# Mutating a minibinder against 3-dehydroquinate dehydratase 2

The target is bacterial 3-dehydroquinate dehydratase 2.

Target sequence: MHVLVINGPNLNRLGKRQPEVYGSTTLADVEAMVARRADALGVGVSFIQSNHEGELIDAVHNAADHGWPVIINPGGFTHTSVALRDALAEIADGAGFVEVHISNVHAREPFRAHSYLSPIALGVIAGLGVRGYELALEFLADRER

Starting binder sequence: SRYVLIVVFNKKKEDGKKILAYIEVDDDGKEYIEISDKNPDKEFLKEFRKLVRKAKKLFEEFREENR

The predicted pose of the binder on its target:
């Protein structure tokens, strides 16, 4: 089993800005943590982060072509990118994807009203900080068994 | 609430229809649960409850770390 972990816009700044909201863990720290967990679970993992919608779409297409499940934190594209959602529909029809958010500051309204992706995801995990990536990986690994 | 846990679990049934389960847990531990099917199958509920149990444990740890 191989999982592609996709991080959208601005996630490359994790740990440097708004640590009171997102903590001081860097994206490199997240990748190392997820890779260690993947190794412990006996699953493969690869990572891509991009601020560019087209690169994220290409990564999703690559995962679809290989039959890889996806863990995605889409950043701001959660609320704005029909194009990314349409690309992820191919994953949703196949291996599936889990949507992850480090924080959820939209507590007043139901999250499903703000995400283009949540209606087609296998699951959404928000509000666990960086541990959400690990839970998503464990969830996907358990489904293969 | 400063932080909220959101878990969504979505499953496509054999007839092509989807069932969705949603939970919100706030900083006070108050829960809001919504399931799109009045009579969800037992395996769906088992998988959802397993995911939620793990997520709530991590949420408590996260809240303590960011108190």
């Amino acid at each position: 089993m191989h999982v592609l972990v996709i991080n959208g816009p601005n996630l490359n700044r994790l740990g440097k800005r708004q640590p009171e909201v997102y903590g001081s863990t860097t994206l490199a720290d997240v990748e190392a943590m997820v890779a260690r967990r993947a190794d412990a679970l006996g699953v493969g993992v690869s990572f891509i982060q991009s601020n560019h919608e087209g690169e994220l779409i290409d990564a999703v297409h690559n995962a679809a072509d290989h039959g890889w499940p996806v863990i995605i934190n889409p950043g701001g594209f959660t609320h704005t990118s029909v194009a990314l959602r349409d690309a992820l529909a191919e994953i949703a029809d196949g291996a599936g994807f889990v949507e992850v958010h480090i924080s959820n500051v939209h507590a007043r309204e139901p999250f499903r009203a703000h995400s283009y992706l949540s209606p087609i995801a296998l699951g959404v995990i928000a509000g666990l900080g960086v541990r959400g990536y690990e839970l998503a990986l464990e969830f996907l690994a358990d489904r293969e068994r | 609430s400063r932080y909220v846990l959101i878990v969504v679990f979505n499953k496509k049934k054999e007839d092509g229809k989807k069932i969705l389960a949603y939970i919100e847990v706030d900083d006070d531990g108050k829960e809001y649960i919504e399931i799109s099917d009045k009579n969800p199958d037992k395996e769906f509920l088992k998988e959802f409850r397993k995911l939620v149990r793990k997520a709530k444990k991590l949420f408590e740890e996260f809240r303590e770390e960011n108190r």

Every structure and binding outcome here is computed, and none comes from an experiment.

## V to F at position 8, K to L at position 18

What is the binding outcome of placing phenylalanine in the binder's first strand and leucine in its second?

Prediction: A reduction, so the starting design remains the current lead. Binder V8 packs against target V124 and shares a backbone hydrogen bond with it, while K18 grazes target P119 and I120. The candidate cannot be placed reliably on the target. The ring may crowd the strand pairing, but either mutation could be responsible.

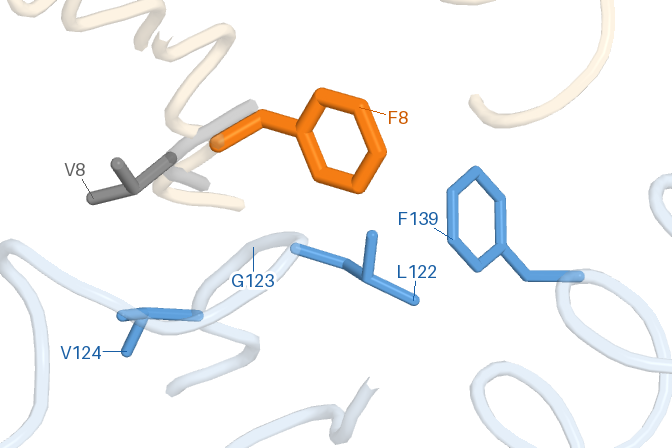
V to F at position 8 near target L122, G123, V124 and F139, with the old side chain gray, the new one orange and target residues blue. In every panel, a dashed line is a polar contact in that particular model; the discussion ignores those that don't recur across predictions.

## V to I at position 8

Does isoleucine here give better affinity than the current lead has?

Prediction: No, about equal affinity, and valine stays. I8 loses the contacts with target V124 and only brushes L122, G123 and F139, while binder I6 leaves target F111. These losses do not explain the even result.

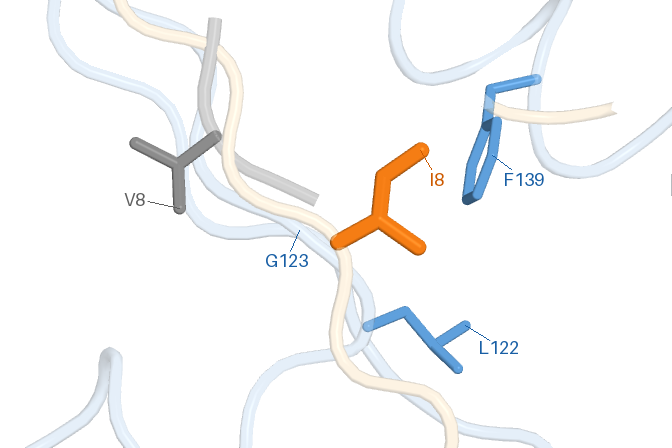
V to I at position 8 near target L122, G123 and F139, with the old binder laid onto the new pose.

## V to T at position 4

What does threonine early in the first strand do to the interaction?

Prediction: Nothing notable; the interaction holds, and V4 stays. Valine rests against target N104 and A107. Threonine, which swaps a methyl for a hydroxyl, keeps only A107, and binder I6 loses target F111. Its similar shape may explain the tolerance.

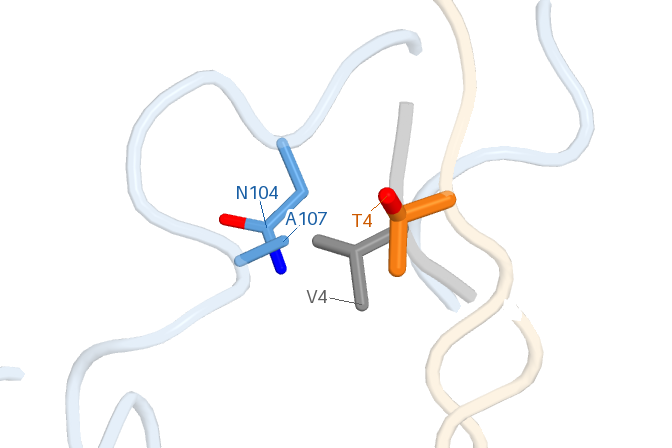
V to T at position 4, beside target N104 and A107.

## Y to N at position 3, I to M at position 6

In which direction do these loop and first-strand mutations push binding?

Prediction: Nowhere; it stays put, and neither is kept. Binder position 3 trades a faint contact with target E20 for faint ones with N104 and G127. M6 packs against target F111 and A126, where I6 meets N104 and F111. The backbone hydrogen bond to A126 survives, perhaps keeping the strand in place.

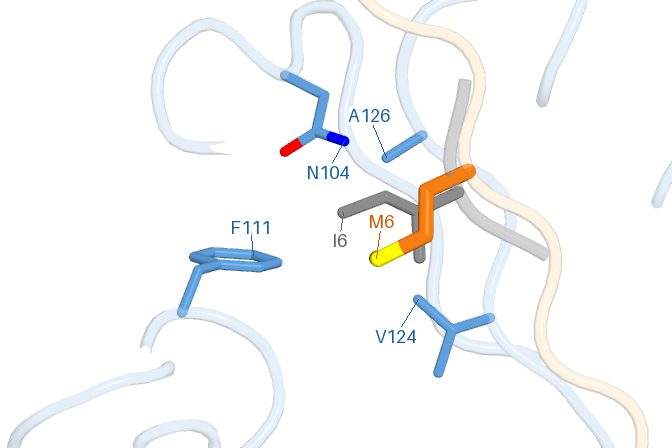
I to M at position 6, among target N104, F111, V124 and A126.

## E to R at position 34, E to K at position 47

By your best estimate, do these charge reversals strengthen, weaken or preserve binding?

Prediction: They weaken it, and both are dropped. Binder E34, on the third strand, forms a salt bridge with target R112, whereas E47, on the helix, has no stable partner. Repulsion between R34 and target R112 is plausible, but the candidate yields no trustworthy structure and neither mutation is tested alone.

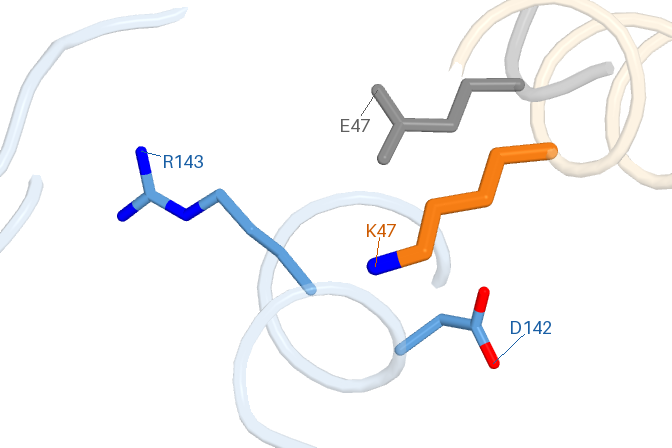
E to K at position 47, with target D142 and R143.

## F to Y at position 62

What is the binding outcome of adding a hydroxyl to this helix residue?

Prediction: No meaningful shift, so F62 stays. Both rings lie against target L128 and G129, suggesting that the hydroxyl adds little. Elsewhere, binder L51 loses its packing with target F139.

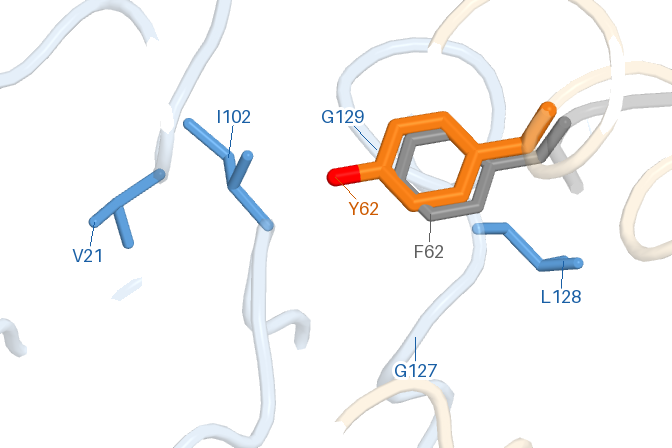
F to Y at position 62, near target G127, L128 and G129.

## L to R at position 20

Does arginine in the second strand give better affinity than the current lead has?

Prediction: Yes, far better affinity, and this candidate becomes the current lead. L20 has no lasting target contact, while R20 just reaches target S118 and P119. Binder V4 loses target A107, and binder K54 loses its salt bridge to target E138. These contacts hardly explain so large a gain, though a long polar side chain may suit this loop's backbone better than leucine does.

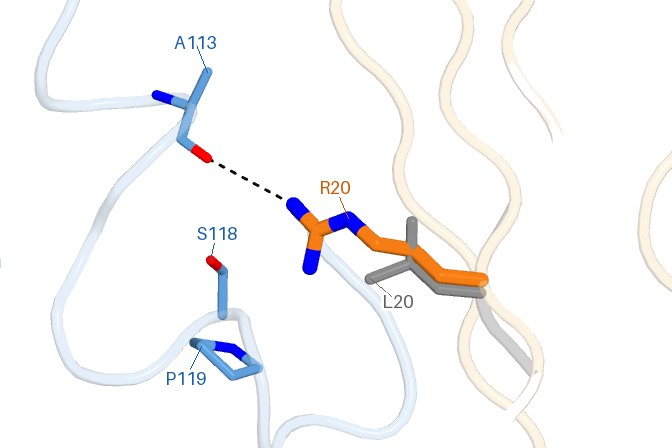
L to R at position 20, with target A113, S118 and P119.

## N to M at position 10

What does methionine at this first-strand site do to the interaction?

Prediction: It loosens the interaction greatly, so N10 stays. Asparagine hydrogen-bonds to the backbone of target S118 and A121. Methionine keeps the main-chain bond to target L122 and packs against I120, but its side chain cannot donate hydrogen bonds, which probably accounts for the cost. Binder K18 also loses its bond to target P119, while binder E24 gains a salt bridge to target R112.

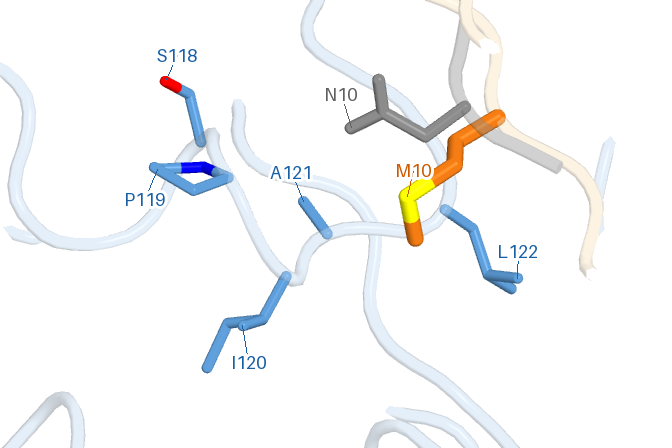
N to M at position 10, beside target S118 through L122.

## R to G at position 2, L to M at position 51

In which direction do these loop and helix mutations push binding?

Prediction: Sharply downward, and neither is kept. Glycine gives up R2's light contacts with target N104 and V105. L51 sits against target L135 and F139, whereas M51 meets I125 and F139. A more mobile binder loop or a poorer hydrophobic fit could be to blame.

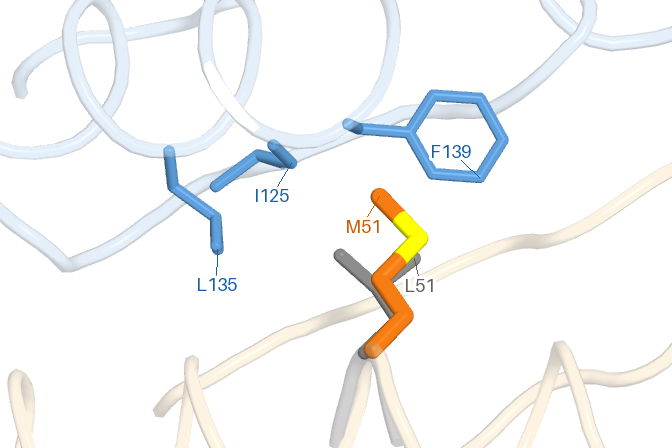
L to M at position 51, with target I125, L135 and F139.

## E to Y at position 24

Would you estimate that tyrosine on the second strand strengthens, weakens or preserves binding?

Prediction: It weakens binding greatly, so E24 stays. Glutamate lies along target R108 and forms a salt bridge with it. Tyrosine instead hydrogen-bonds to target R112, and binder K50 loses its bridge to target D142. The bulky ring may fit poorly beside R108.

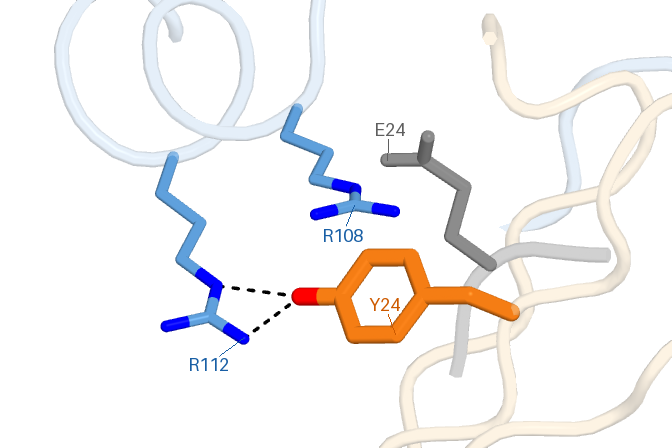
E to Y at position 24, with target R108 and R112.

## V to M at position 8

What is the binding outcome of a longer, unbranched side chain here?

Prediction: A reduction, and V8 stays. Methionine retains the packing and backbone bond with target V124 and also reaches S118, so lost contacts are no explanation. The strand may prefer a residue that branches next to the backbone, as valine and isoleucine do.

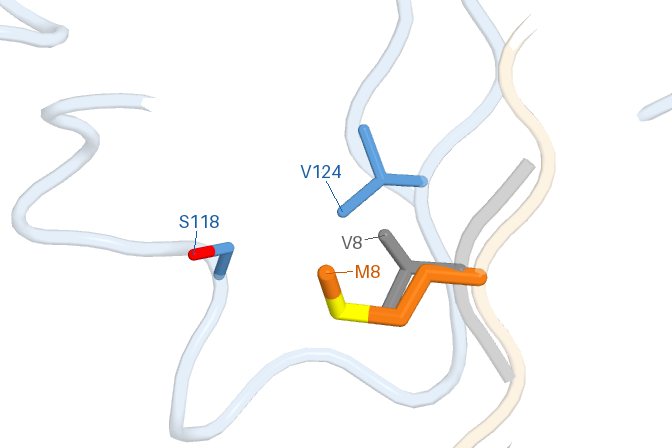
V to M at position 8, beside target S118 and V124.

## F to L at position 9, F to D at position 59

Does replacing both rings give better affinity than the current lead has?

Prediction: No, far poorer affinity, and both phenylalanines stay. On the binder's first strand, L9 still meets target F139. On its helix, D59 only skims target G127 and L128, where F59 packs against L128. Binder K54 regains its bridge to target E138. Charge beside a hydrophobic patch is a likely cost, though the smaller L9 may contribute.

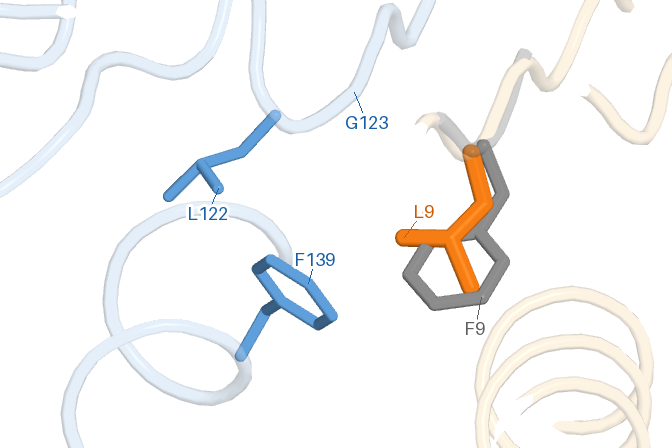
F to L at position 9, with target L122, G123 and F139.

## V to L at position 4, E to R at position 65

What do these strand and helix mutations do to the interaction?

Prediction: Nothing notable; it holds, and neither is kept. Like V4 in the current lead, L4 makes only glancing contacts, including with target N104, A126 and G127. R65 replaces a salt bridge to target R131 with a nearby like charge. Solvent may soften that repulsion near the helix's end.

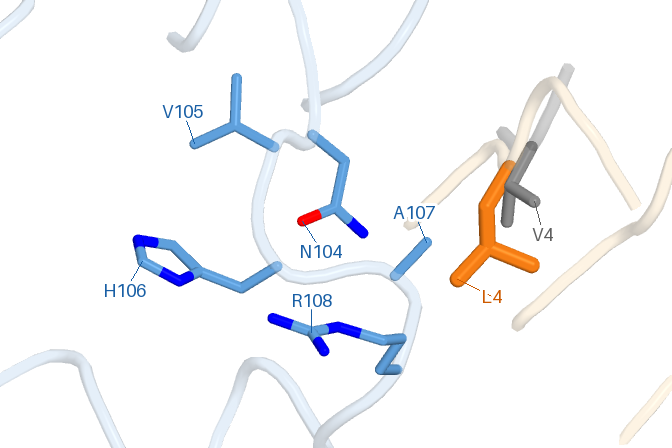
V to L at position 4, beside target N104 through R108.

## K to M at position 18, R to V at position 63

In which direction does removing these positive charges push binding?

Prediction: Upward, and the candidate becomes the current lead, with R20 retained. On the second strand, K18 hydrogen-bonds to the backbone of target P119, which M18 merely grazes. Helix position 63 has no consistent target contact before or after. The contacts leave the gain unexplained, and credit belongs to the pair.

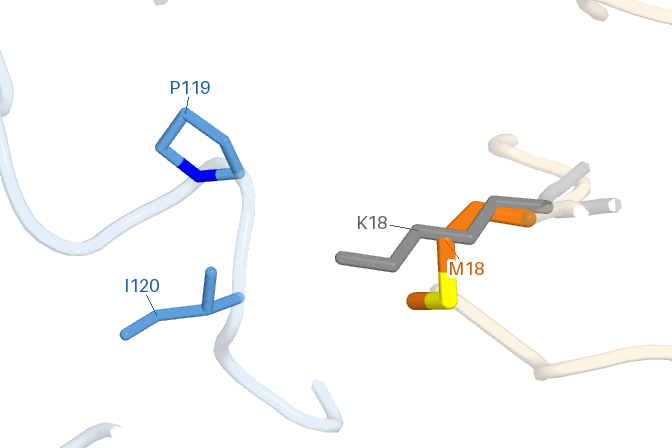
K to M at position 18, with target P119 and I120.

## V to I at position 8, with M18, R20 and V63 present

By your estimate, does isoleucine strengthen, weaken or preserve binding in this background?

Prediction: It preserves binding, and V8 stays. Both residues pack against target V124 and keep the backbone bond, so the extra carbon appears to fit. Binder R20 loses the hydrogen bond it makes to target S118's backbone in the current lead, without evident cost.

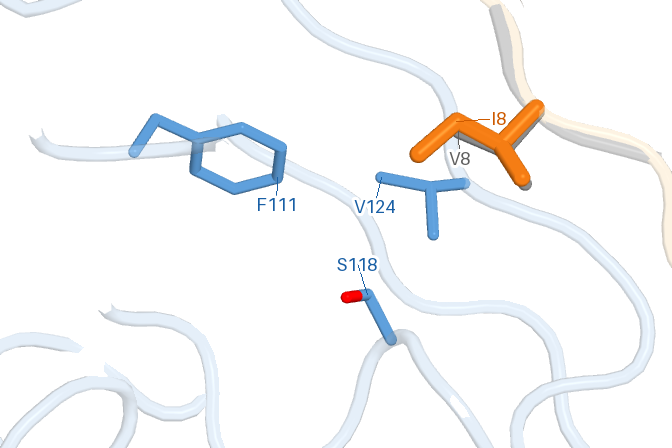
V to I at position 8, with target F111, S118 and V124.

## V to I at position 8, R to N at position 49

What is the binding outcome of pairing that isoleucine with asparagine in the helix?

Prediction: No meaningful shift, and neither is kept. I8 holds target V124 and adds F111, while position 49 has no stable target partner either way. Binder E47 gains a salt bridge to target R143, and binder R20 loses its bond to target S118. New contacts need not mean tighter predicted binding.

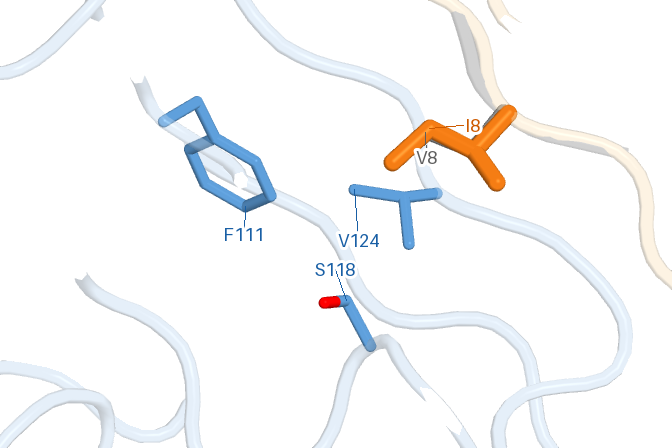
V to I at position 8, near target F111, S118 and V124.

## L to M at position 5, E to L at position 24

Do these strand mutations give better affinity than the current lead has?

Prediction: No, about equal affinity, so the current lead stands. M5 meets target L128 as L5 does. L24 replaces the salt bridge to target R108 with packing against it. Binder I6 gains target N104, and binder R20 loses its bond to target S118. Since tyrosine at position 24 leaves R108 and fares badly, contact with that arginine may matter more than charge.

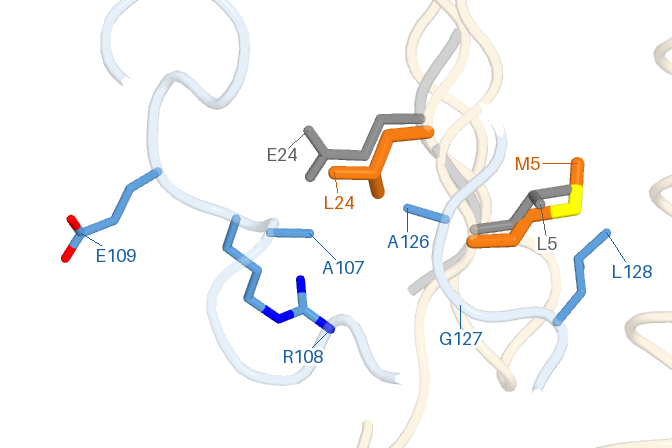
L to M at position 5 and E to L at position 24, with target residues including R108 and L128.

## What the target wants from a binder

The best design carries L to R at position 20, K to M at position 18 and R to V at position 63. It is predicted to bind far better than the start.

Final binder sequence: SRYVLIVVFNKKKEDGKMIRAYIEVDDDGKEYIEISDKNPDKEFLKEFRKLVRKAKKLFEEFVEENR

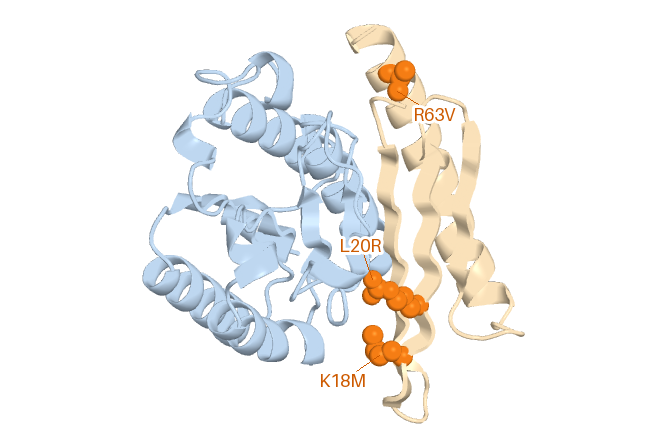
The final complex, with the target pale blue, the binder pale orange and side chains that differ from the start as orange spheres.

The predictions favor a binder strand whose positions 6, 8 and 10 pair through the backbone with target A126, V124 and L122. Position 8 suits valine or isoleucine, and position 10 suits asparagine, which bonds to the target loop at S118 and A121. Near that loop, arginine at binder position 20 gives the largest predicted gain, and M18 with V63 adds more as a pair.

They also favor hydrophobic cover, with binder L5, L58, F59 and F62 on target L128, binder L51 and L58 on target L135, and binder F9 and L51 on target F139. Around this, binder K12, E24 and E61 form salt bridges with target D93, R108 and R131 respectively, and binder K50 and K54 with target D142. Some charges look negotiable, since candidates carrying L24 or R65 hold level.

The predictions argue against methionine at binder position 8 or 10 and tyrosine at 24. They also disfavor F8 with L18, R34 with K47, G2 with M51, and L9 with D59, although the cost within each pair cannot be assigned to one mutation.